User: The target is a DUF6907 domain-containing protein from Streptosporangium.

Target sequence: MSENVQLPLPCPPWCTHEHKPGEDFHAAFLFAGPPSVLLVQTGEDGAFPEGNVRIIYPRGDYRGMMEIPPSIAADFGDVLNALTVQTMGDFAAALLRSYRIVGGGQ

Starting minibinder: RRKEYMLRLLELLAIYFLDNGDEENLEKMISLAEEIFFNPEEFEEDDEEEEEEAEEIMEELRNLAAEYRRRRRQ

The predicted pose of the binder on its target:
């Protein structure tokens, strides 16, 4: 190919998103929700830029999407577990798993 | 930015629990948000824009709490 630019970042092993040529968006679906939890990575800053956990609760008149660092996601998951928010057990587990996947903890 | 992230997460879940009629968990979200907002030592950042956003999030949460409390008293 005559457009040989710098190679995109390698697709991380956790990525399940199907890539277009030249696309530098990587994602894994961790919890169906709602609210849903994804682990995402863009090519701007390498493997684990801050704000890599995407949480989505779509509501017609409310933009319910935010991105947070995996360390914050794990802290929040711990808080939900400590408060015994039972209906959110799988959501909290997904938050904790995101941090382990990116190699942030034990 | 940790305070802002935590308050935004609590707001997102509060709206979710309000939509689902889950009063118990809505109360937990509002109570924790009040604790975080009024206890800034651990969560304080030096960014004035971040503090203004935190105040806006708390106002939204208080509006949700007021609506929920009115329905609870009926």
């Amino acid at each position: 190919m005559s457009e040989n630019v710098q190679l995109p970042l390698p697709c991380p092993p956790w990525c399940t998103h199907e890539h277009k040529p030249g696309e530098d968006f990587h994602a894994a679906f961790l919890f169906a929700g709602p609210p849903s939890v994804l682990l995402v990575q863009t090519g701007e800053d390498g493997a684990f830029p801050e704000g890599n956990v995407r949480i989505i609760y779509p509501r017609g008149d409310y933009r319910g999407m935010m991105e947070i660092p995996p360390s914050i996601a794990a802290d929040f998951g711990d808080v939900l577990n400590a408060l015994t928010v039972q209906t959110m057990g799988d959501f909290a587990a997904a938050l904790l798993r995101s941090y382990r996947i990116v190699g942030g903890g034990q | 930015r940790r305070k802002e992230y935590m308050l935004r997460l609590l707001e997102l879940l509060a709206i979710y629990f309000l939509d689902n009629g889950d009063e118990e968990n809505l109360e937990k979200m509002i109570s924790l948000a009040e604790e975080i907002f009024f206890n800034p030592e651990e969560f304080e950042e030096d960014d004035e824009e971040e503090e203004e956003e935190a105040e806006e999030i708390m106002e939204e949460l208080r509006n949700l709490a007021a609506e929920y409390r009115r329905r609870r008293r009926q």

Model: None of these binders has been made or assayed, so all structures and binding effects are predictions.

User: The first variant carries Y5A, L10T and L13V. Binder Y5 touches target I68, P69 and I72, while both leucines meet target F76, the second also reaching L80 and F91. What happens?

Model: Predicted binding is about the same, so the starting design remains the reference. Binder A5 keeps target I72, T10 grazes target F76, and V13 meets target F76, M88 and F91. New contacts elsewhere may offset the trimming.

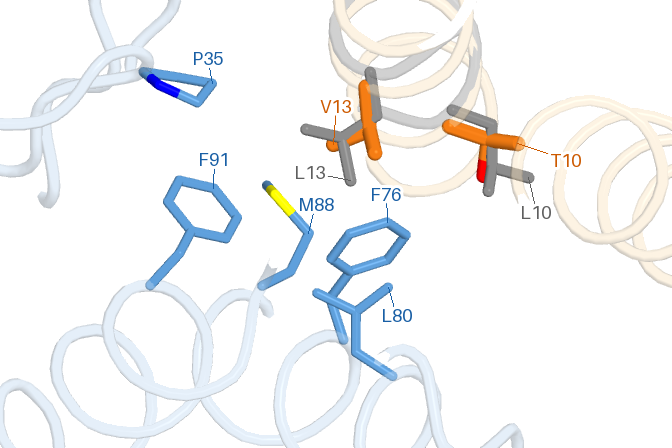
L13V and L10T near target F76, L80 and F91, with old side chains gray, new ones orange and target residues blue. Each close-up shows one of several predicted models, with close polar atoms joined by dashes; the discussion ignores those that don't recur across predictions.

User: What about L10A, L12I and Y16H? Binder L10 touches target F76, L12 meets target P35, I55, Y57 and M66, and Y16 covers target P34, P35, Y57 and M88.

Model: This variant is superior by the score and becomes the reference. All three positions make less contact, but binder D22 gains a hydrogen bond to target T87, and binder L32 reaches target F76 and V79. Less bulk may let the helices settle differently, though no single mutation can be credited.

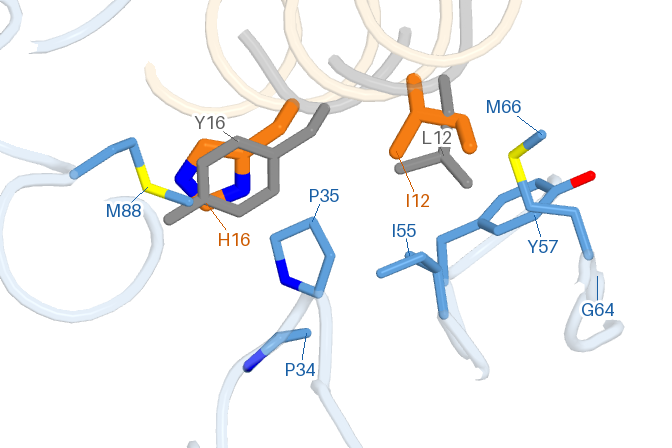
L12I and Y16H beside target P35, Y57 and M66.

User: And R2N, R8F and K28L? Binder R2 forms a salt bridge with target D75, R8 rests against target M66, and K28 hydrogen-bonds to target L83 and T84.

Model: Together they are predicted to impair binding. Binder N2 touches target I72, F8 meets target Y57 and M66, and L28 leans on target L83. Leucine's side chain cannot donate the hydrogen bonds that lysine gives the target backbone, a plausible cost alongside the lost salt bridge.

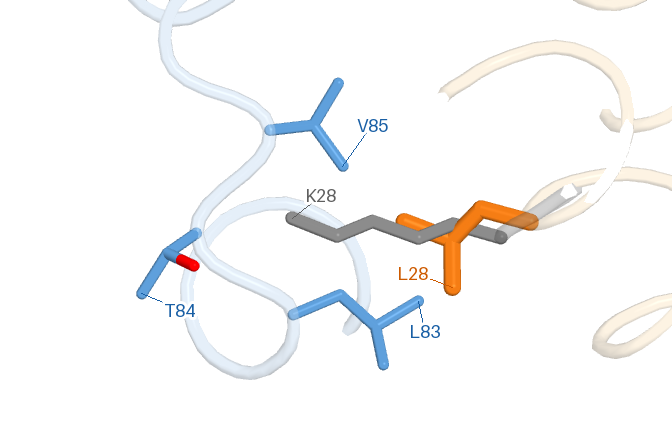
K28L beside target L83, T84 and V85.

User: Suppose K28L comes with Y5E and I12L. Binder Y5 lies along target I68, P69 and I72, and I12 against target P35, Y57 and M66.

Model: That combination is computed to be unfavorable. Binder L12 adds target I55, but E5 loses target P69, and the lysine's hydrogen bonds disappear again. K28L is the shared suspect, although it is not isolated.

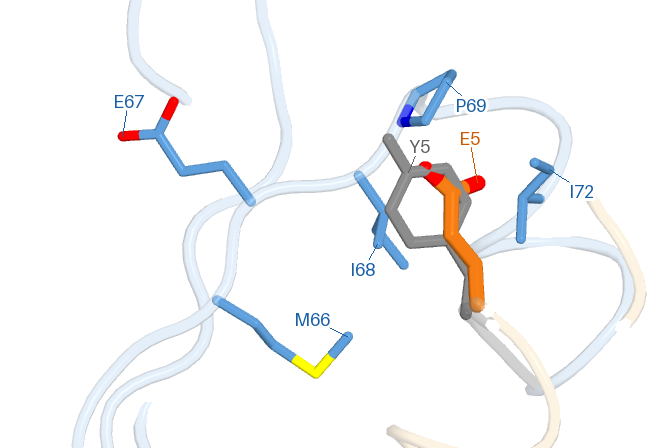
Y5E near target I68, P69 and I72.

User: How do R2H, Y5R and L32F fare? The old residues contact, respectively, target D75, the target's I68 to I72 stretch, and target F76, V79 and L83.

Model: They leave predicted binding roughly level, and the reference stays. Binder H2 hydrogen-bonds to target D75, R5 forms a salt bridge with target E50, and F32 loses target L83. Gains and losses may cancel.

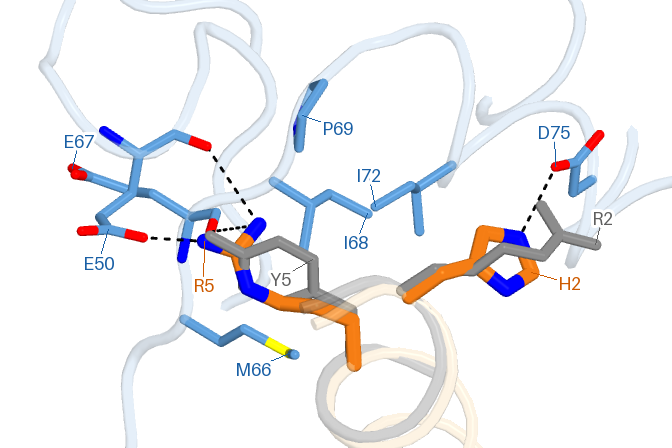
Y5R and R2H with target E50, I72 and D75.

User: Consider L9F, N25Y and K28L. Besides the lysine's bonds, binder L9 touches target M66, I68 and F76, and N25 meets target V85 and hydrogen-bonds to T87.

Model: The variant is inferior by the score. Binder F9 additionally reaches target I55, A73, F91 and L95, and Y25 bonds to the target backbone at T84 and Q86. However, the lysine's hydrogen bonds and those to target T87 are gone, and the extra hydrophobic contact apparently does not compensate.

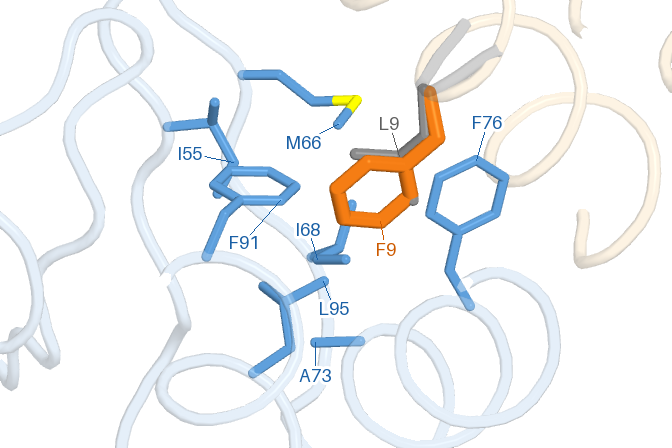
L9F among target I55, F76, F91 and L95.

User: What of R8V, L13Y and K28F? Binder R8 touches target M66, L13 sits among target P35, F76, L80 and F91, and K28 bonds to target L83 and T84.

Model: These are predicted to impair binding severely. Binder V8 keeps target M66, but Y13 loses target F76 and L80, and F28 offers only nonpolar contact with target L83 and V85. Tyrosine may be too large and polar for this hydrophobic pocket, compounding the loss of lysine.

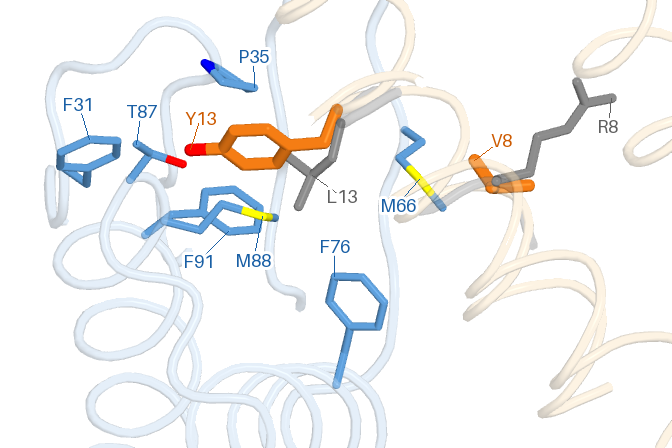
L13Y and R8V with target M66, F76, M88 and F91.

User: Next come L32Y, E45A and Y68L. Binder L32 touches target F76, V79 and L83, while binder E45, in a loop, and Y68, in helix 3, have no stable target contact.

Model: The set is computed to be favorable and is carried forward as the reference. Binder Y32 keeps the same partners, and the other two still lack any. Binder R2 gains target I72, and M6 gains target D75, but these small shifts do not clearly explain the result.

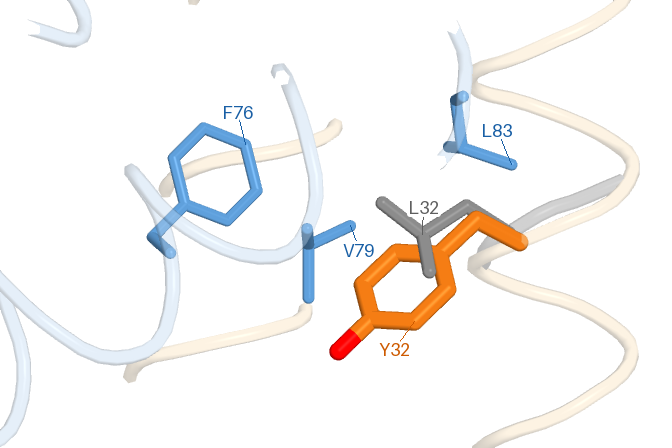
L32Y against target F76, V79 and L83.

User: What follows from R8Q, H16F and Y32L? Binder R8 meets target M66, H16 touches target P35 and M88, and Y32 covers target F76, V79 and L83.

Model: The computed effect is about neutral, so the reference holds. Binder F16 adds target P34 and P58, while the other two keep their partners. Since leucine returns here without evident cost, the tyrosine may not be what drives the preceding gain.

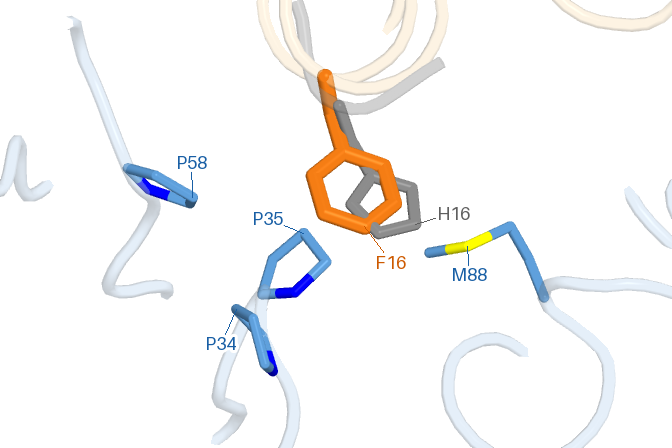
H16F near target P34, P35, P58 and M88.

User: And R2E, L13M and Y32F? Binder R2 pairs with target D75, L13 nestles among target F76, L80, M88 and F91, and Y32 lies on target F76, V79 and L83.

Model: By the score it is a near tie, and nothing is adopted. Binder M13 and F32 preserve those contacts, flexible methionine plausibly standing in for leucine. Binder E2 puts a like charge near target D75, which suggests that this salt bridge is dispensable.

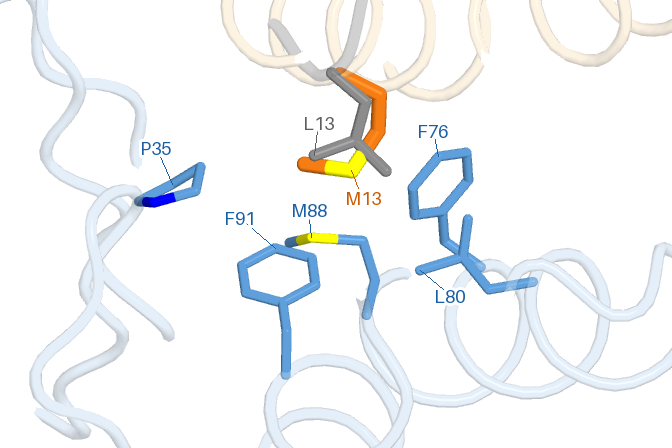
L13M among target F76, L80, M88 and F91.

User: How about A10T, E11R and H16F? Binder A10 grazes target F76, E11 forms a salt bridge with target R59, and H16 meets target P35 and M88.

Model: Predicted binding hardly moves, leaving the reference in place. Binder T10 stays peripheral, R11 has no lasting contact, and F16 trades target M88 for P34 and P58. This salt bridge also seems to matter little, unless the phenylalanine masks its loss.

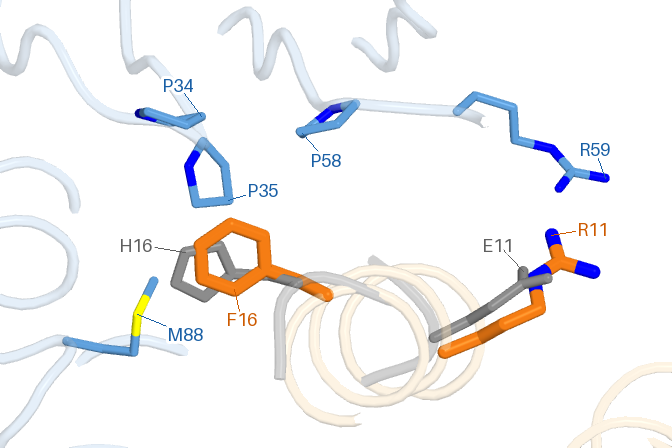
H16F and E11R with target P34, P35, P58 and R59.

User: Take Y5M, R8W and I12F. All three old residues touch target M66, with binder Y5 also on target I68, P69 and I72, and I12 on target P35, I55 and Y57.

Model: By the score, this variant is inferior. Binder F12 spreads to target I56, G64 and M65, W8 stays on target M66, and M5 exchanges target M66 and I68 for F48. The salt bridge to target R59 also goes. The new rings may shift helix 1, though the lost tyrosine could contribute.

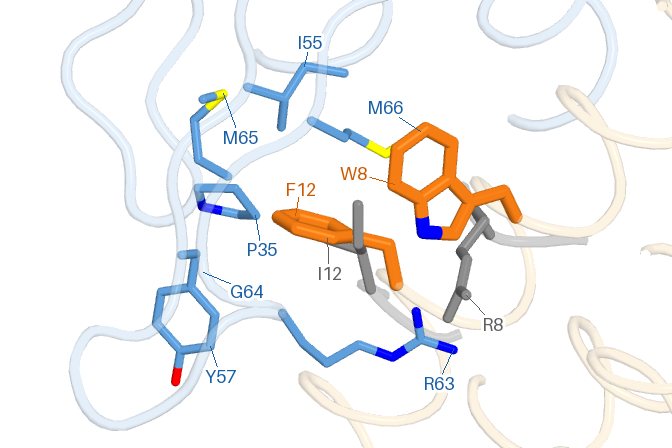
I12F and R8W near target Y57, G64, M65 and M66.

User: What do M6A, E11Q and I12W do? Binder M6 touches target D75 and F76, E11 pairs with target R59, and I12 meets target P35, I55, Y57 and M66.

Model: Their effect is computed to be unfavorable. Binder A6 and Q11 make little or no contact, while W12 reaches target G64 and M65 but leaves P35. Binder L9 also loses target I68. Again, a large ring at position 12 may displace its neighbors.

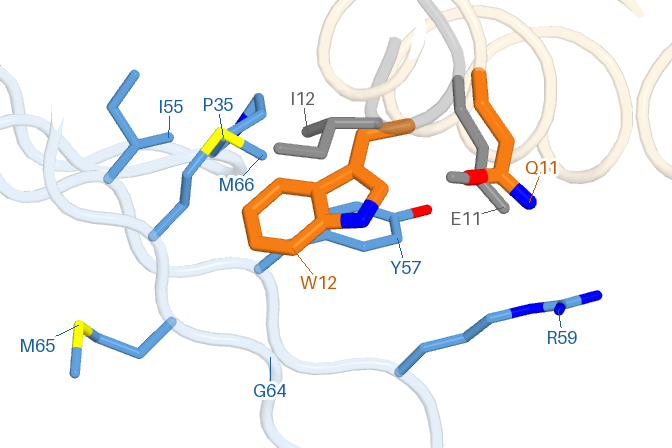
I12W and E11Q with target P35, Y57, R59 and M66.

User: And M6H, E11Q and L13Y? Binder M6 and E11 have the partners just named, and L13 contacts target F76, L80, M88 and F91.

Model: The result is far inferior by the score. The binder cannot be placed reliably, so its new contacts are unknown. Both variants containing L13Y fall steeply, and this one retains binder K28, which strengthens the inference that the pocket disfavors tyrosine.

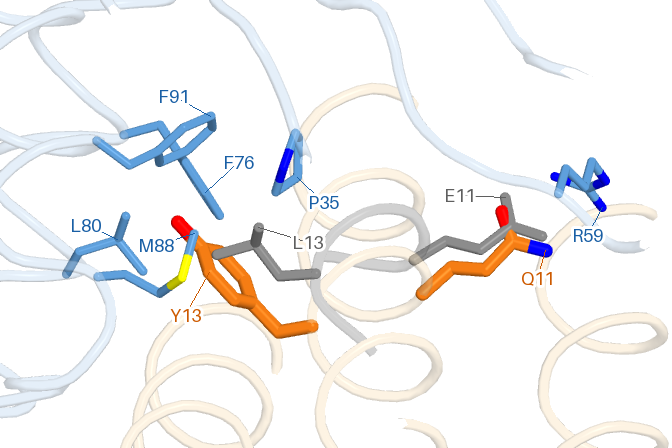
L13Y and E11Q, overlaid on the reference pose, near target R59, F76 and F91.

User: What about I12V, D22G and N25Y? Binder I12 touches target P35, I55, Y57 and M66, loop residue D22 skims target T87, and N25 meets target V85 and hydrogen-bonds to T87.

Model: Little change is predicted, and the reference stands. Binder V12 keeps target P35 and Y57, G22 has no stable contact, and Y25 rests on target V85 and T87 without the hydrogen bond. Binder K28 also loses its bond to the backbone of target T84, so not every polar contact here appears essential.

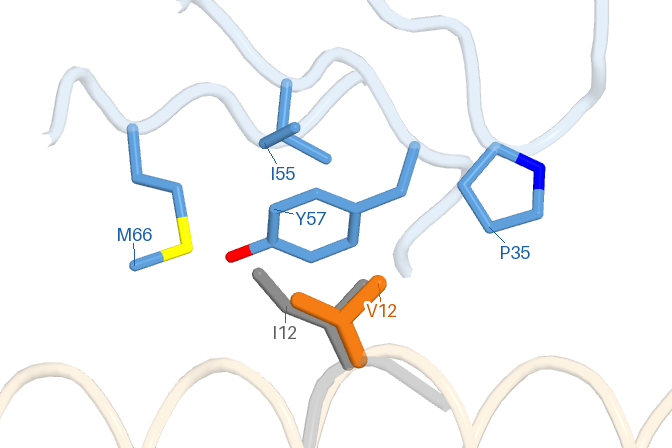
I12V beside target P35, I55, Y57 and M66.

User: How do Y5R, A10T and E51L compare? Binder Y5 covers target M66, I68, P69 and I72, A10 brushes target F76, and binder E51 has no stable partner.

Model: They are computed to be roughly neutral and are not kept. Binder R5 loses target I68 but pairs with target E50, while the other two add nothing. Arginine's long chain and charge may substitute for the ring.

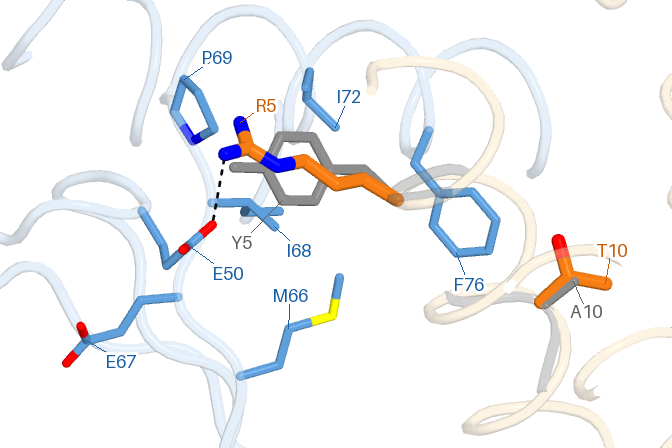
Y5R and A10T with target E50, M66, I72 and F76.

User: Which design is best overall, and what does this target want?

Model: The best carries L10A, L12I, Y16H, L32Y, E45A and Y68L. It is far superior to the start by the score, with a confidently predicted interface.

Final sequence: RRKEYMLRLAEILAIHFLDNGDEENLEKMISYAEEIFFNPEEFEADDEEEEEEAEEIMEELRNLAAELRRRRRQ

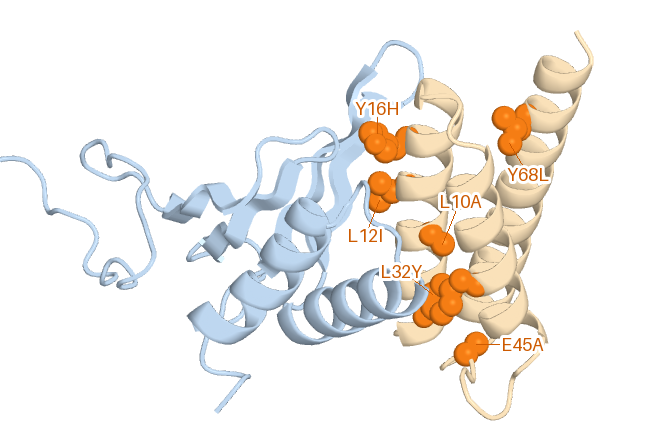
The final complex, with the target pale blue, the binder pale orange and side chains that differ from the start as orange spheres.

The predictions favor a hydrophobic helix 1 face of moderately sized side chains. Binder L9 lies against target M66, I68 and F76, position 12 suits isoleucine or valine near target P35 and Y57, and position 13 accepts leucine, methionine or valine beside target F76 and F91. On helix 2, they favor binder K28 hydrogen-bonding to target L83 and T84, and leucine or an aromatic residue at position 32 over target V79.

Binder position 5 tolerates tyrosine or arginine, position 16 accepts histidine or phenylalanine, and the salt bridges look negotiable. The predictions argue against tyrosine at 13, large rings at 12 and hydrophobic replacements at 28, although each is inferred from grouped mutations. Extra contacts alone do not reliably improve predicted binding.